Design review: a minibinder against a Vibrio tail assembly protein G domain

The target is a tail assembly protein G domain-containing protein from Vibrio, and the sequence below may be only one domain of it. Proteins of this kind are known for helping to build phage tails.

Target sequence: MYLHTLPISVGSKTFVLSEFTALDRLRDLEYTVEQPEEEVLGDNASDKEKMAYGLRREQIILDQVTHSIALSLVHQHRSDDNNVHEYAHVLELQNTVKAQWPNRKVNEAYELLKKLNDPKFEPEEESEPKEPQDPPTPEKS

The site is made mostly of helices, with one loop stretch. The helices supply oily residues (Leu26, Leu29, Val33, Ile61, Val65), aromatic ones (Tyr53, Tyr110) and charged ones of both signs (Arg25, Glu30, Glu34, Arg57, Glu58, Glu111, Lys114). The loop adds Glu37 and Glu38, followed by Val40 and Leu41. A binder therefore meets greasy patches hemmed in by charge.

The binder is a single chain of 89 residues whose contacts come from two helices, called here the first and the second. The starting design could not be placed on the target with confidence, so its contacts are unknown.

Starting design: HSEEEKKEEIEELEEQIDSLEFNMDFKQDQREYAEVFIEALEESSDDGDDEIKKIIEKLKKLLKALDENYEYDEKELKEAKEMLKKAKQ

The structures here are models, and whether an edit raised, lowered or preserved binding was also judged by computation, not by experiment. Each design below is compared with the working design, meaning the best one up to that point.

The first edit was S19T, on the first helix. With no reliable placement, nothing can be said about what Ser19 touched. The edit is predicted to be neutral, and the working design stayed as it was. Thr19 could not be placed reliably either. The swap is small, adding one methyl group and keeping the hydroxyl, which may be why little changed.

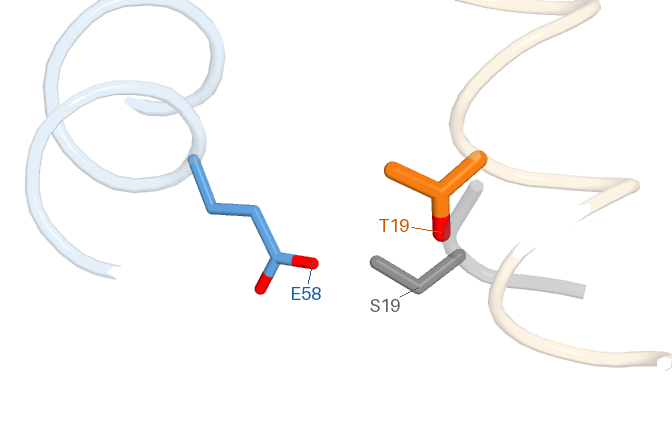
S19T, with the old side chain gray, the new one orange and the target's Glu58 blue. Throughout, dashed lines are the polar contacts of just the one model drawn; a bond that most other predictions lack is treated as absent in the text.

The next design changed one residue of the first helix, K27Y. The contacts of Lys27 were again unknown. The edit is computed to be favorable, and Tyr27 was carried forward. In the new model, Tyr27 hydrogen-bonds to the target's Arg57 and rests against Ile61. A likely reason is that lysine would have brought a positive charge towards Arg57, while tyrosine brings none.

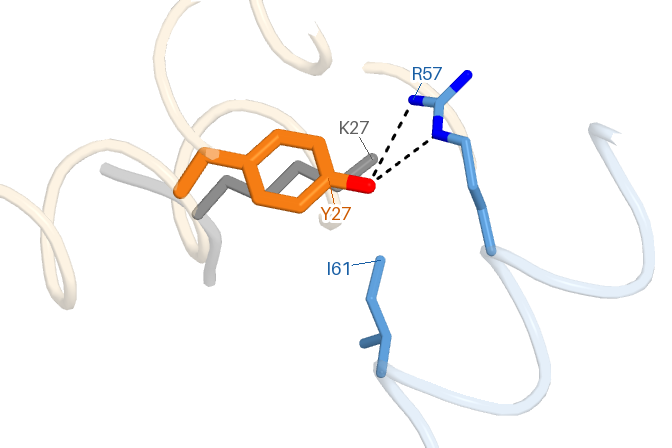
K27Y beside the target's Arg57 and Ile61.

Four edits then came together: F22R, F26L and Y27V on the first helix, and L59V on the second. In the working design, Phe22 lay against the target's Asn107 and Tyr110, and Phe26 against Ile61, Gln64, Val65 and Tyr110. Tyr27 held Arg57 and Ile61, and Leu59 met Leu29 and Val33. Predicted affinity is lower, and the set was dropped. The model no longer gave a reliable placement, so no new contacts can be described. Three of the edits shrink an oily or aromatic side chain and the fourth swaps one for a charge, which probably suits a greasy surface poorly. Their shares cannot be separated.

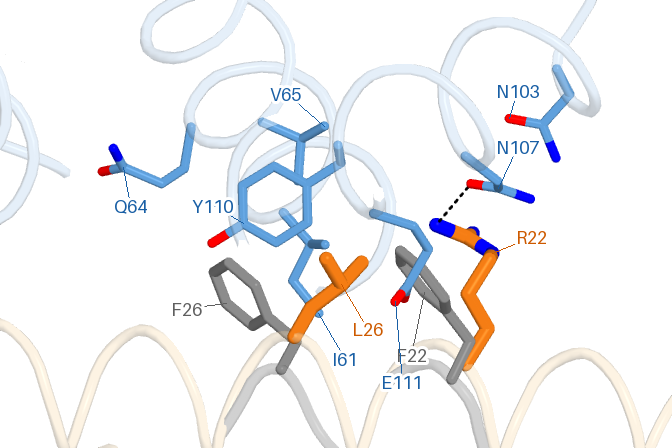
F22R and F26L, with the target's Ile61, Gln64, Val65, Asn103, Asn107, Tyr110 and Glu111.

Another design made four edits on the second helix: K58M, K61E, N69F and Y72S. Lys58 had rested on the target's Val33, and Lys61 had formed a salt bridge with Glu37. Asn69 had hydrogen-bonded to Tyr53 and touched Arg57, and Tyr72 had also met Tyr53. The combination is predicted to be deleterious, and the working design was kept. Confidence in the placement was lost again. K61E would set a negative charge towards Glu37, a plausible source of repulsion, but the other three edits may matter as much.

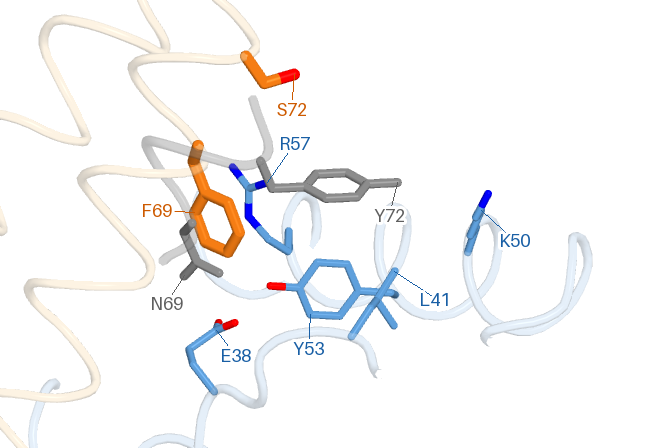
N69F and Y72S, with the target's Glu38, Leu41, Lys50, Tyr53 and Arg57.

F26L returned in a pair with E68V. Phe26 still covered the target's Ile61, Gln64, Val65 and Tyr110, while Glu68, on the second helix, only grazed Val40. The pair is computed to be unfavorable and was not kept. The new side chains could not be placed reliably, so the contacts do not explain the result, and neither edit can be blamed alone.

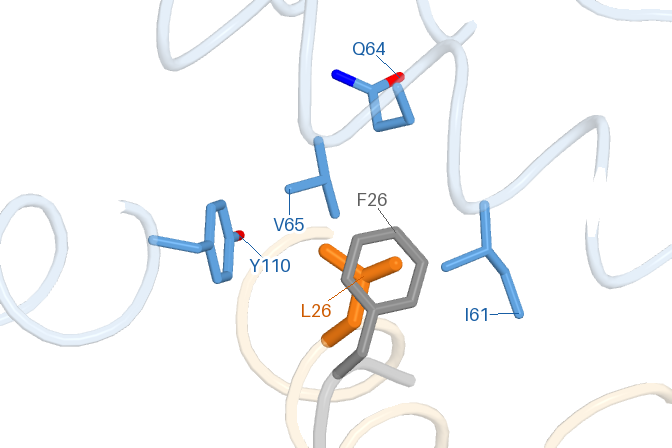
F26L, with the target's Ile61, Gln64, Val65 and Tyr110.

The following design paired D29Y, on the first helix, with K61R, on the second. Asp29 had formed a salt bridge with the target's Lys114, and Lys61 one with Glu37. Predicted affinity is higher, and both edits joined the working design. Tyr29 gave up the salt bridge but now lies against both Tyr110 and Lys114, while Arg61 kept the charge pairing with Glu37. The broader aromatic surface at position 29 may account for the gain, though the pair was not split.

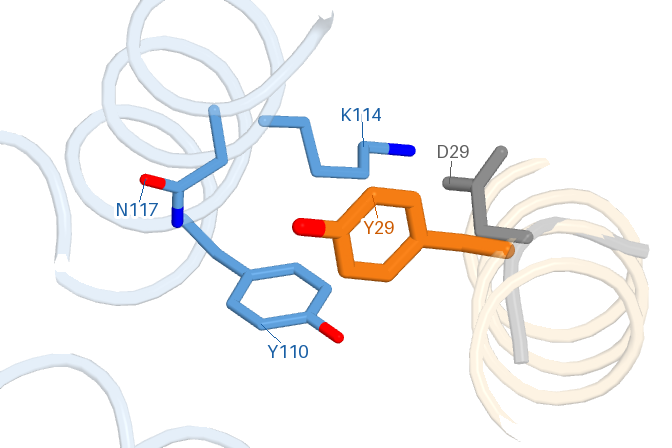
D29Y, with the target's Tyr110, Lys114 and Asn117.

Y27M was tested alone. Tyr27 was hydrogen-bonded to the target's Arg57 and in contact with both Arg57 and Ile61. Predicted affinity is essentially unchanged, and Tyr27 was retained. Met27 makes only a slight contact with Arg57, and two neighbors lost their hold on Thr32: the hydrogen bond from Gln30 and the contact from Leu62. So many losses would suggest a weaker design, so the contacts do not explain this result. Methionine, like tyrosine, is at least uncharged beside Arg57.

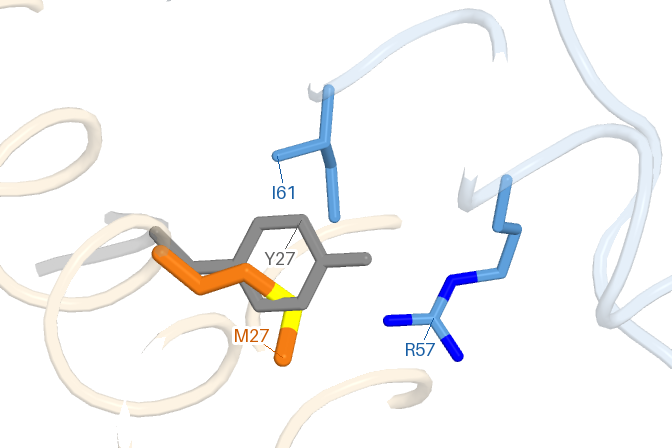
Y27M, with the target's Arg57 and Ile61.

Q30E, also on the first helix, was another single edit. Gln30 hydrogen-bonded to the target's Thr32. The edit is predicted to be neutral, and the working design did not change. Glu30 hydrogen-bonds to Tyr110 instead, but its negative charge sits near the target's Asp28, and the binder's Tyr29 lost its contact with Tyr110. One hydrogen bond replaced another, which may have roughly balanced the costs.

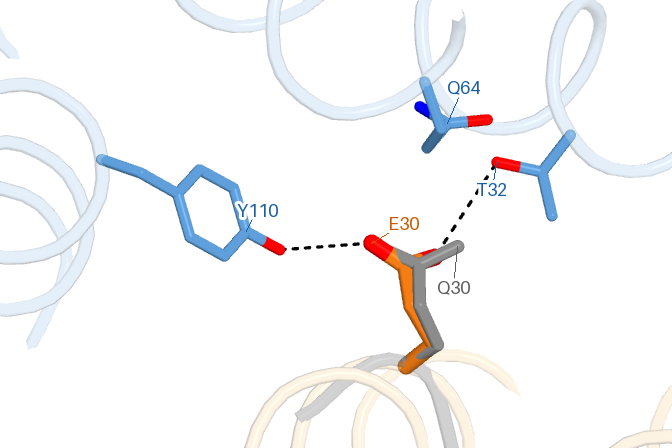
Q30E, with the target's Thr32, Gln64 and Tyr110.

The next set was F26A and F37E on the first helix, with N69Y and D73N on the second. Phe26 made its usual four contacts, and Phe37 lay against the target's Leu26 and Leu29. Asn69 was bonded to Tyr53 and touching Arg57, and Asp73 formed a salt bridge with Arg57. The set is computed to be unfavorable, and none of it was carried forward. Ala26 kept only Tyr110, Glu37 kept only Leu29, and Asn73 held nothing lasting. Tyr69 did find contacts, with a hydrogen bond to the backbone of Glu38 and packing against Val40 and Arg57. Elsewhere, Tyr29 exchanged its contact with Tyr110 for a hydrogen bond to Asn117, and Gln30 lost Thr32. A charged side chain among leucines is a likely weakness, but the set does not isolate it.

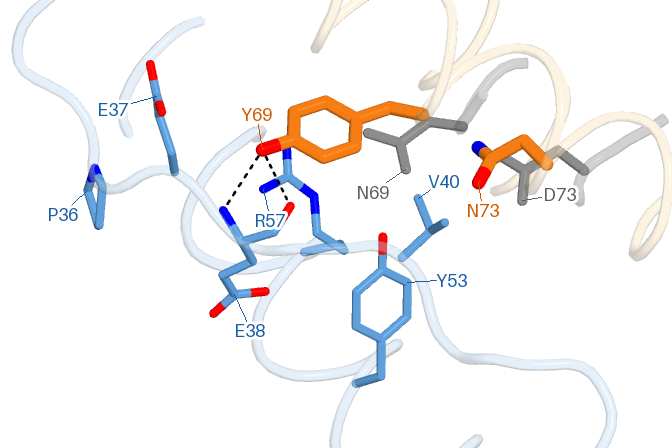
N69Y and D73N, with the target's Pro36, Glu37, Glu38, Val40, Tyr53 and Arg57.

F22A was then combined with K58L, E68L and D73E. Phe22 covered the target's Val65, Asn107 and Tyr110, Lys58 lightly touched Glu34, Glu68 rested on Val40, and Asp73 paired with Arg57. Predicted affinity is much lower, and the working design stood. Ala22 and Glu73 held no lasting contacts, while Leu58 settled on Val33 and Leu68 stayed on Val40. Losing the large aromatic side chain at position 22 is a reasonable suspect, though three other edits came with it.

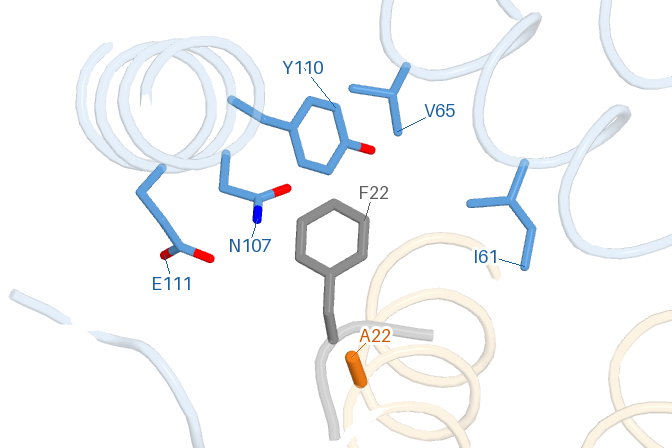
F22A, with the target's Ile61, Val65, Asn107, Tyr110 and Glu111.

A further design carried F22M, F37M, L62V and E68D. The two phenylalanines made the contacts already described, Leu62 met the target's Thr32, and Glu68 met Val40. The combination is predicted to be deleterious and was set aside. Met22 kept only Asn107 and Met37 only Leu29, while Val62 and Asp68 held their old partners. The smaller contact at the two former phenylalanines may explain the drop, but the edits cannot be told apart.

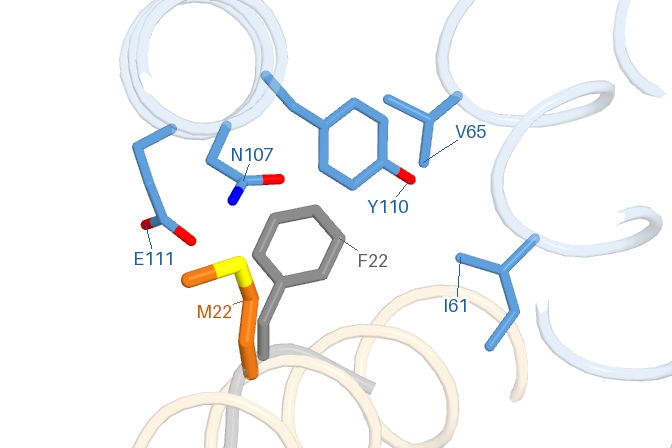
F22M, with the target's Ile61, Val65, Asn107, Tyr110 and Glu111.

N69Y was next tried by itself. Asn69 hydrogen-bonded to the target's Tyr53 and rested against Arg57. The edit is computed to be favorable, and Tyr69 entered the working design. It hydrogen-bonds to the backbone of Glu38 and to Arg57, and packs against Val40 and Arg57. Tyrosine probably helps by offering both a large ring and a polar group. Because this edit stood alone, the predicted gain belongs to it.

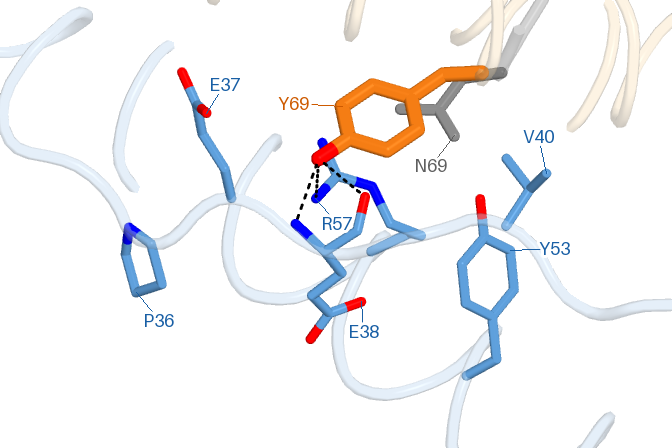
N69Y, with the target's Pro36, Glu37, Glu38, Val40, Tyr53 and Arg57.

Four edits followed: S19Y, K58Y, L59I and R61T. Ser19 hydrogen-bonded to the target's Glu58, Lys58 formed a salt bridge with Glu34, Leu59 lay on Leu29 and Val33, and Arg61 lightly touched Glu37. The set is predicted to be strongly deleterious and was discarded. Tyr19 gained contact with Glu58 and hydrogen bonds to the backbone of Gly54 and Glu58, but Tyr58 and Thr61 held nothing lasting and Ile59 only brushed Leu29. Phe22 lost Asn107, and Tyr33 moved from the backbone of Arg25 to Phe20 of the target. Removing two positive charges that faced glutamates is a likely cost, though not a proven one.

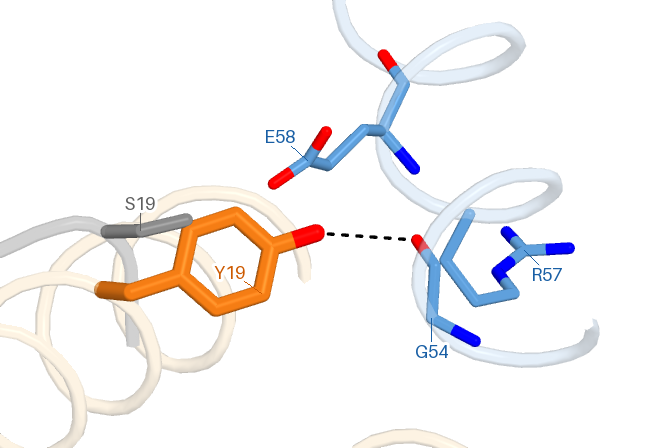
S19Y, with the target's Gly54, Arg57 and Glu58.

E68K was a single edit on the second helix. Glu68 had only a marginal contact with the target's Val40. The edit is predicted to be neutral, and Glu68 stayed. Lys68 forms a salt bridge with Glu39, Ala65 now touches Glu37, and the binder's Glu76 pairs with Lys50, but Tyr69 lost its hydrogen bond to Arg57. Gains and losses may simply cancel.

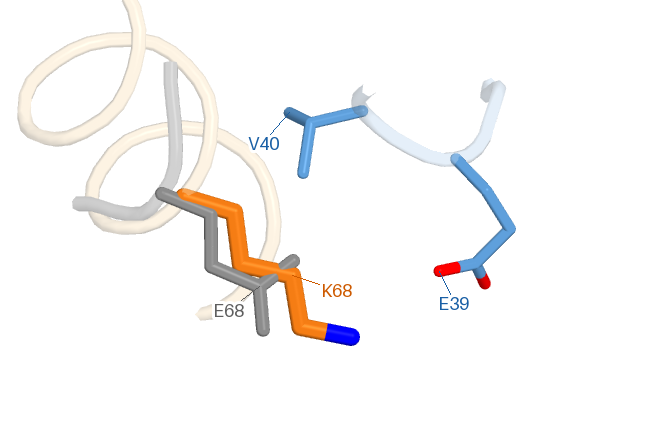
E68K, with the target's Glu39 and Val40.

Position 69 was revisited with Y69L. Tyr69 hydrogen-bonded to the backbone of Glu38 and to Arg57, and packed against Val40 and Arg57. Predicted affinity is lower, so Tyr69 remained. Leu69 still packs against Val40, Tyr53 and Arg57, but its side chain cannot form hydrogen bonds, which is the likely loss.

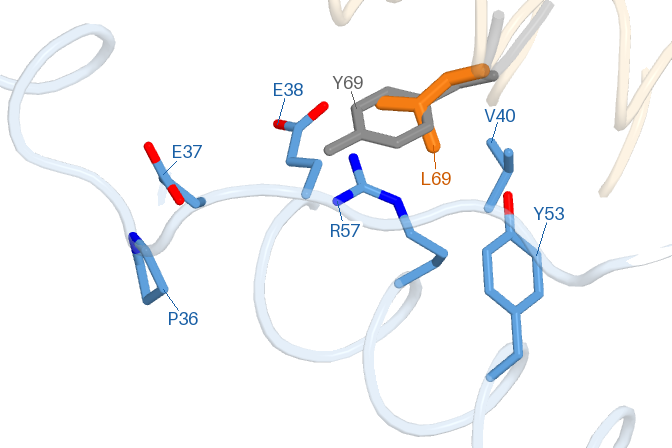
Y69L, with the target's Pro36, Glu37, Glu38, Val40, Tyr53 and Arg57.

N23D and D25G on the first helix were then joined with K54D and I55F on the second. Asn23 hydrogen-bonded to the target's Glu58 and touched Ile61. Asp25 paired with Lys114 but sat near the like-charged Glu111. Lys54 and Ile55 held nothing lasting. The combination is computed to be favorable, and all four edits were carried forward. Phe55 now reaches Leu26, Leu29, Glu30 and Val33, and Gln30 bonds to Tyr110. Against that, Asp23 lies near Glu58, Gly25 only grazes Lys114, Asp54 touches nothing lasting, and Tyr33 lost the backbone of Arg25. The new aromatic contact at position 55 is the likeliest help, but it was not tested alone.

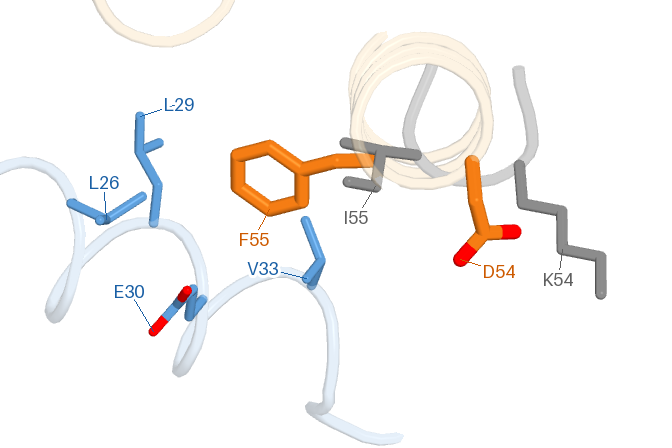
K54D and I55F, with the target's Leu26, Leu29, Glu30 and Val33.

Another four edits, all on the first helix, were F26Y, Y27W, Q30E and F37Y. Phe26 and Tyr27 made their familiar contacts, Gln30 bonded to the target's Tyr110, and Phe37 lay on Leu26 and Leu29. Predicted affinity is much lower, and the working design was kept. Tyr26 held all four old partners, Trp27 packed against Arg57 and Ile61 without a hydrogen bond, Glu30 kept Tyr110 but sat near Asp28, and Tyr37 met Arg25 and Leu29. Asp23 and Asp73 gained salt bridges with Arg57, and Tyr69 gained Glu38. However, Ser19 lost Glu58, and Phe22 lost Val65 and Tyr110. That lost oily and aromatic contact may underlie the fall, but no single edit can be held responsible.

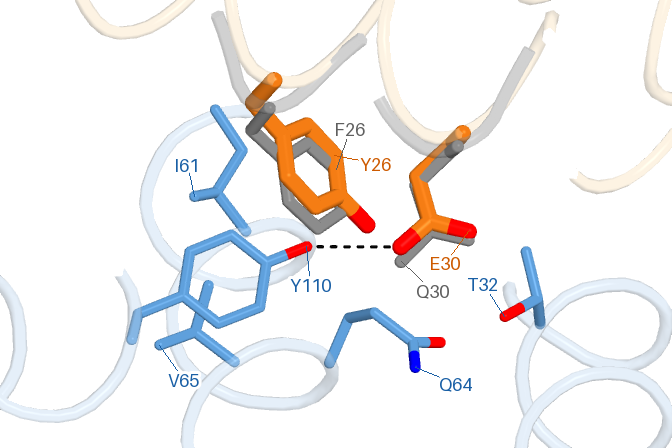
F26Y and Q30E, with the target's Thr32, Ile61, Gln64, Val65 and Tyr110.

K75R was made alone on the second helix. Lys75 formed a salt bridge with the target's Asp43. The edit is predicted to be neutral, and Lys75 was kept. Arg75 holds no lasting contact even though it has the same charge, so the original salt bridge was probably worth little.

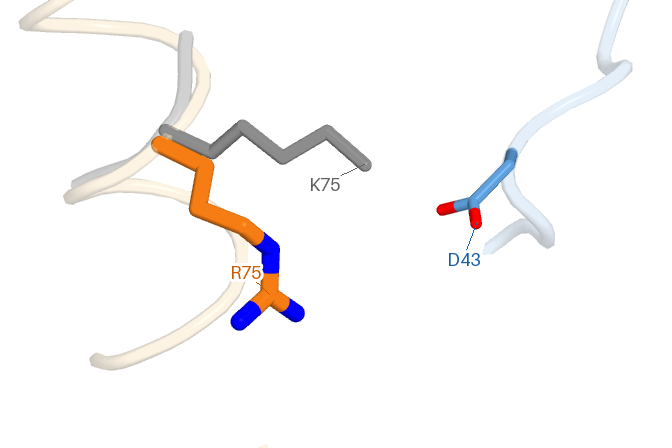
K75R, with the target's Asp43.

K75R then came back with F26A, Y33N and F37Y. Phe26 covered the target's Ile61, Gln64, Val65 and Tyr110, Tyr33 lay on Arg25 and Leu29, Phe37 on Leu26 and Leu29, and Lys75 paired with Asp43. Predicted affinity is higher, and the four edits became part of the working design. Ala26 touches only Tyr110, Asn33 grazes Arg25 and Leu29, Tyr37 keeps both leucines, and Arg75 holds nothing lasting. Phe55 also lost Leu29. Contacts mostly shrank, so they do not explain the gain.

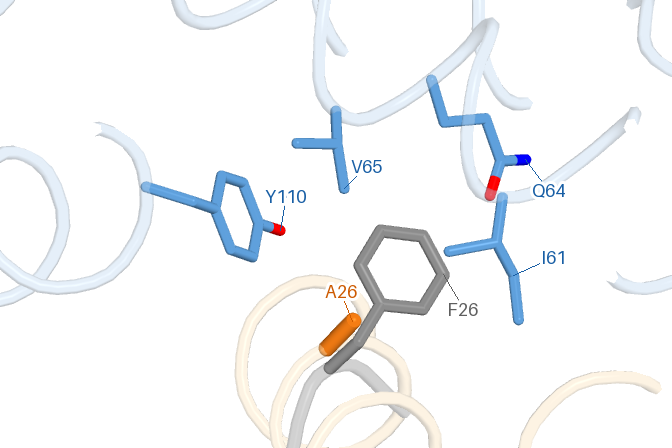
F26A, with the target's Ile61, Gln64, Val65 and Tyr110.

That last version is the best design overall. It is predicted to bind far better than the starting design, and its modelled interface is confident.

Final design: HSEEEKKEEIEELEEQIDSLEFDMGAYQYQRENAEVYIEALEESSDDGDDEIKDFIEKLKRLLKALDEYYEYDERELKEAKEMLKKAKQ

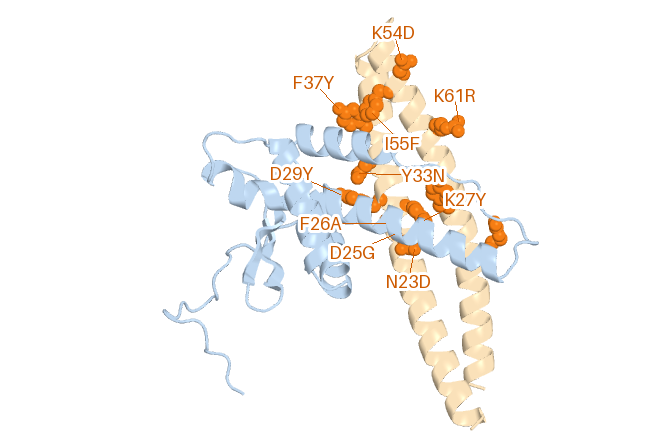
The whole final complex, with the target pale blue, the binder pale orange and the side chains that differ from the start shown as orange spheres.

What this target appears to want is a set of large, mostly aromatic side chains on its greasy patches, with charges placed to match its own. On the first helix, the predictions favor phenylalanine at 22, against Val65, Asn107 and Tyr110: arginine, alanine and methionine there appeared only in losing sets. Position 27 should be uncharged. Tyrosine beat lysine and methionine matched it, while valine and tryptophan were seen only in losing groups. Tyrosine at 29 suits Tyr110 and Lys114, though its gain was shared with K61R. Position 37 lies on Leu26 and Leu29 and seems to want an aromatic residue. Tyrosine there featured in one losing set and one winning set, so the evidence is mixed.

On the second helix, the clearest lesson is tyrosine at 69, which combines packing against Val40 and Arg57 with a hydrogen bond to the backbone of Glu38. Asparagine and leucine both fared worse in direct comparison. Phenylalanine at 55 and leucine at 59 cover the patch around Val33, with support only from combined edits. Lysine at 58 and arginine at 61 answer Glu34 and Glu37, and every set that removed either positive charge lost ground.

The predictions advise against placing acids opposite the target's glutamates, or charge among its leucines, though Asp23 near Glu58 was tolerated within a winning set. Position 26 remains open: alanine appeared in both a losing and a winning design. Positions 19, 30, 68 and 75 accepted modest single edits without predicted cost, so they matter less than the aromatic and charged positions above.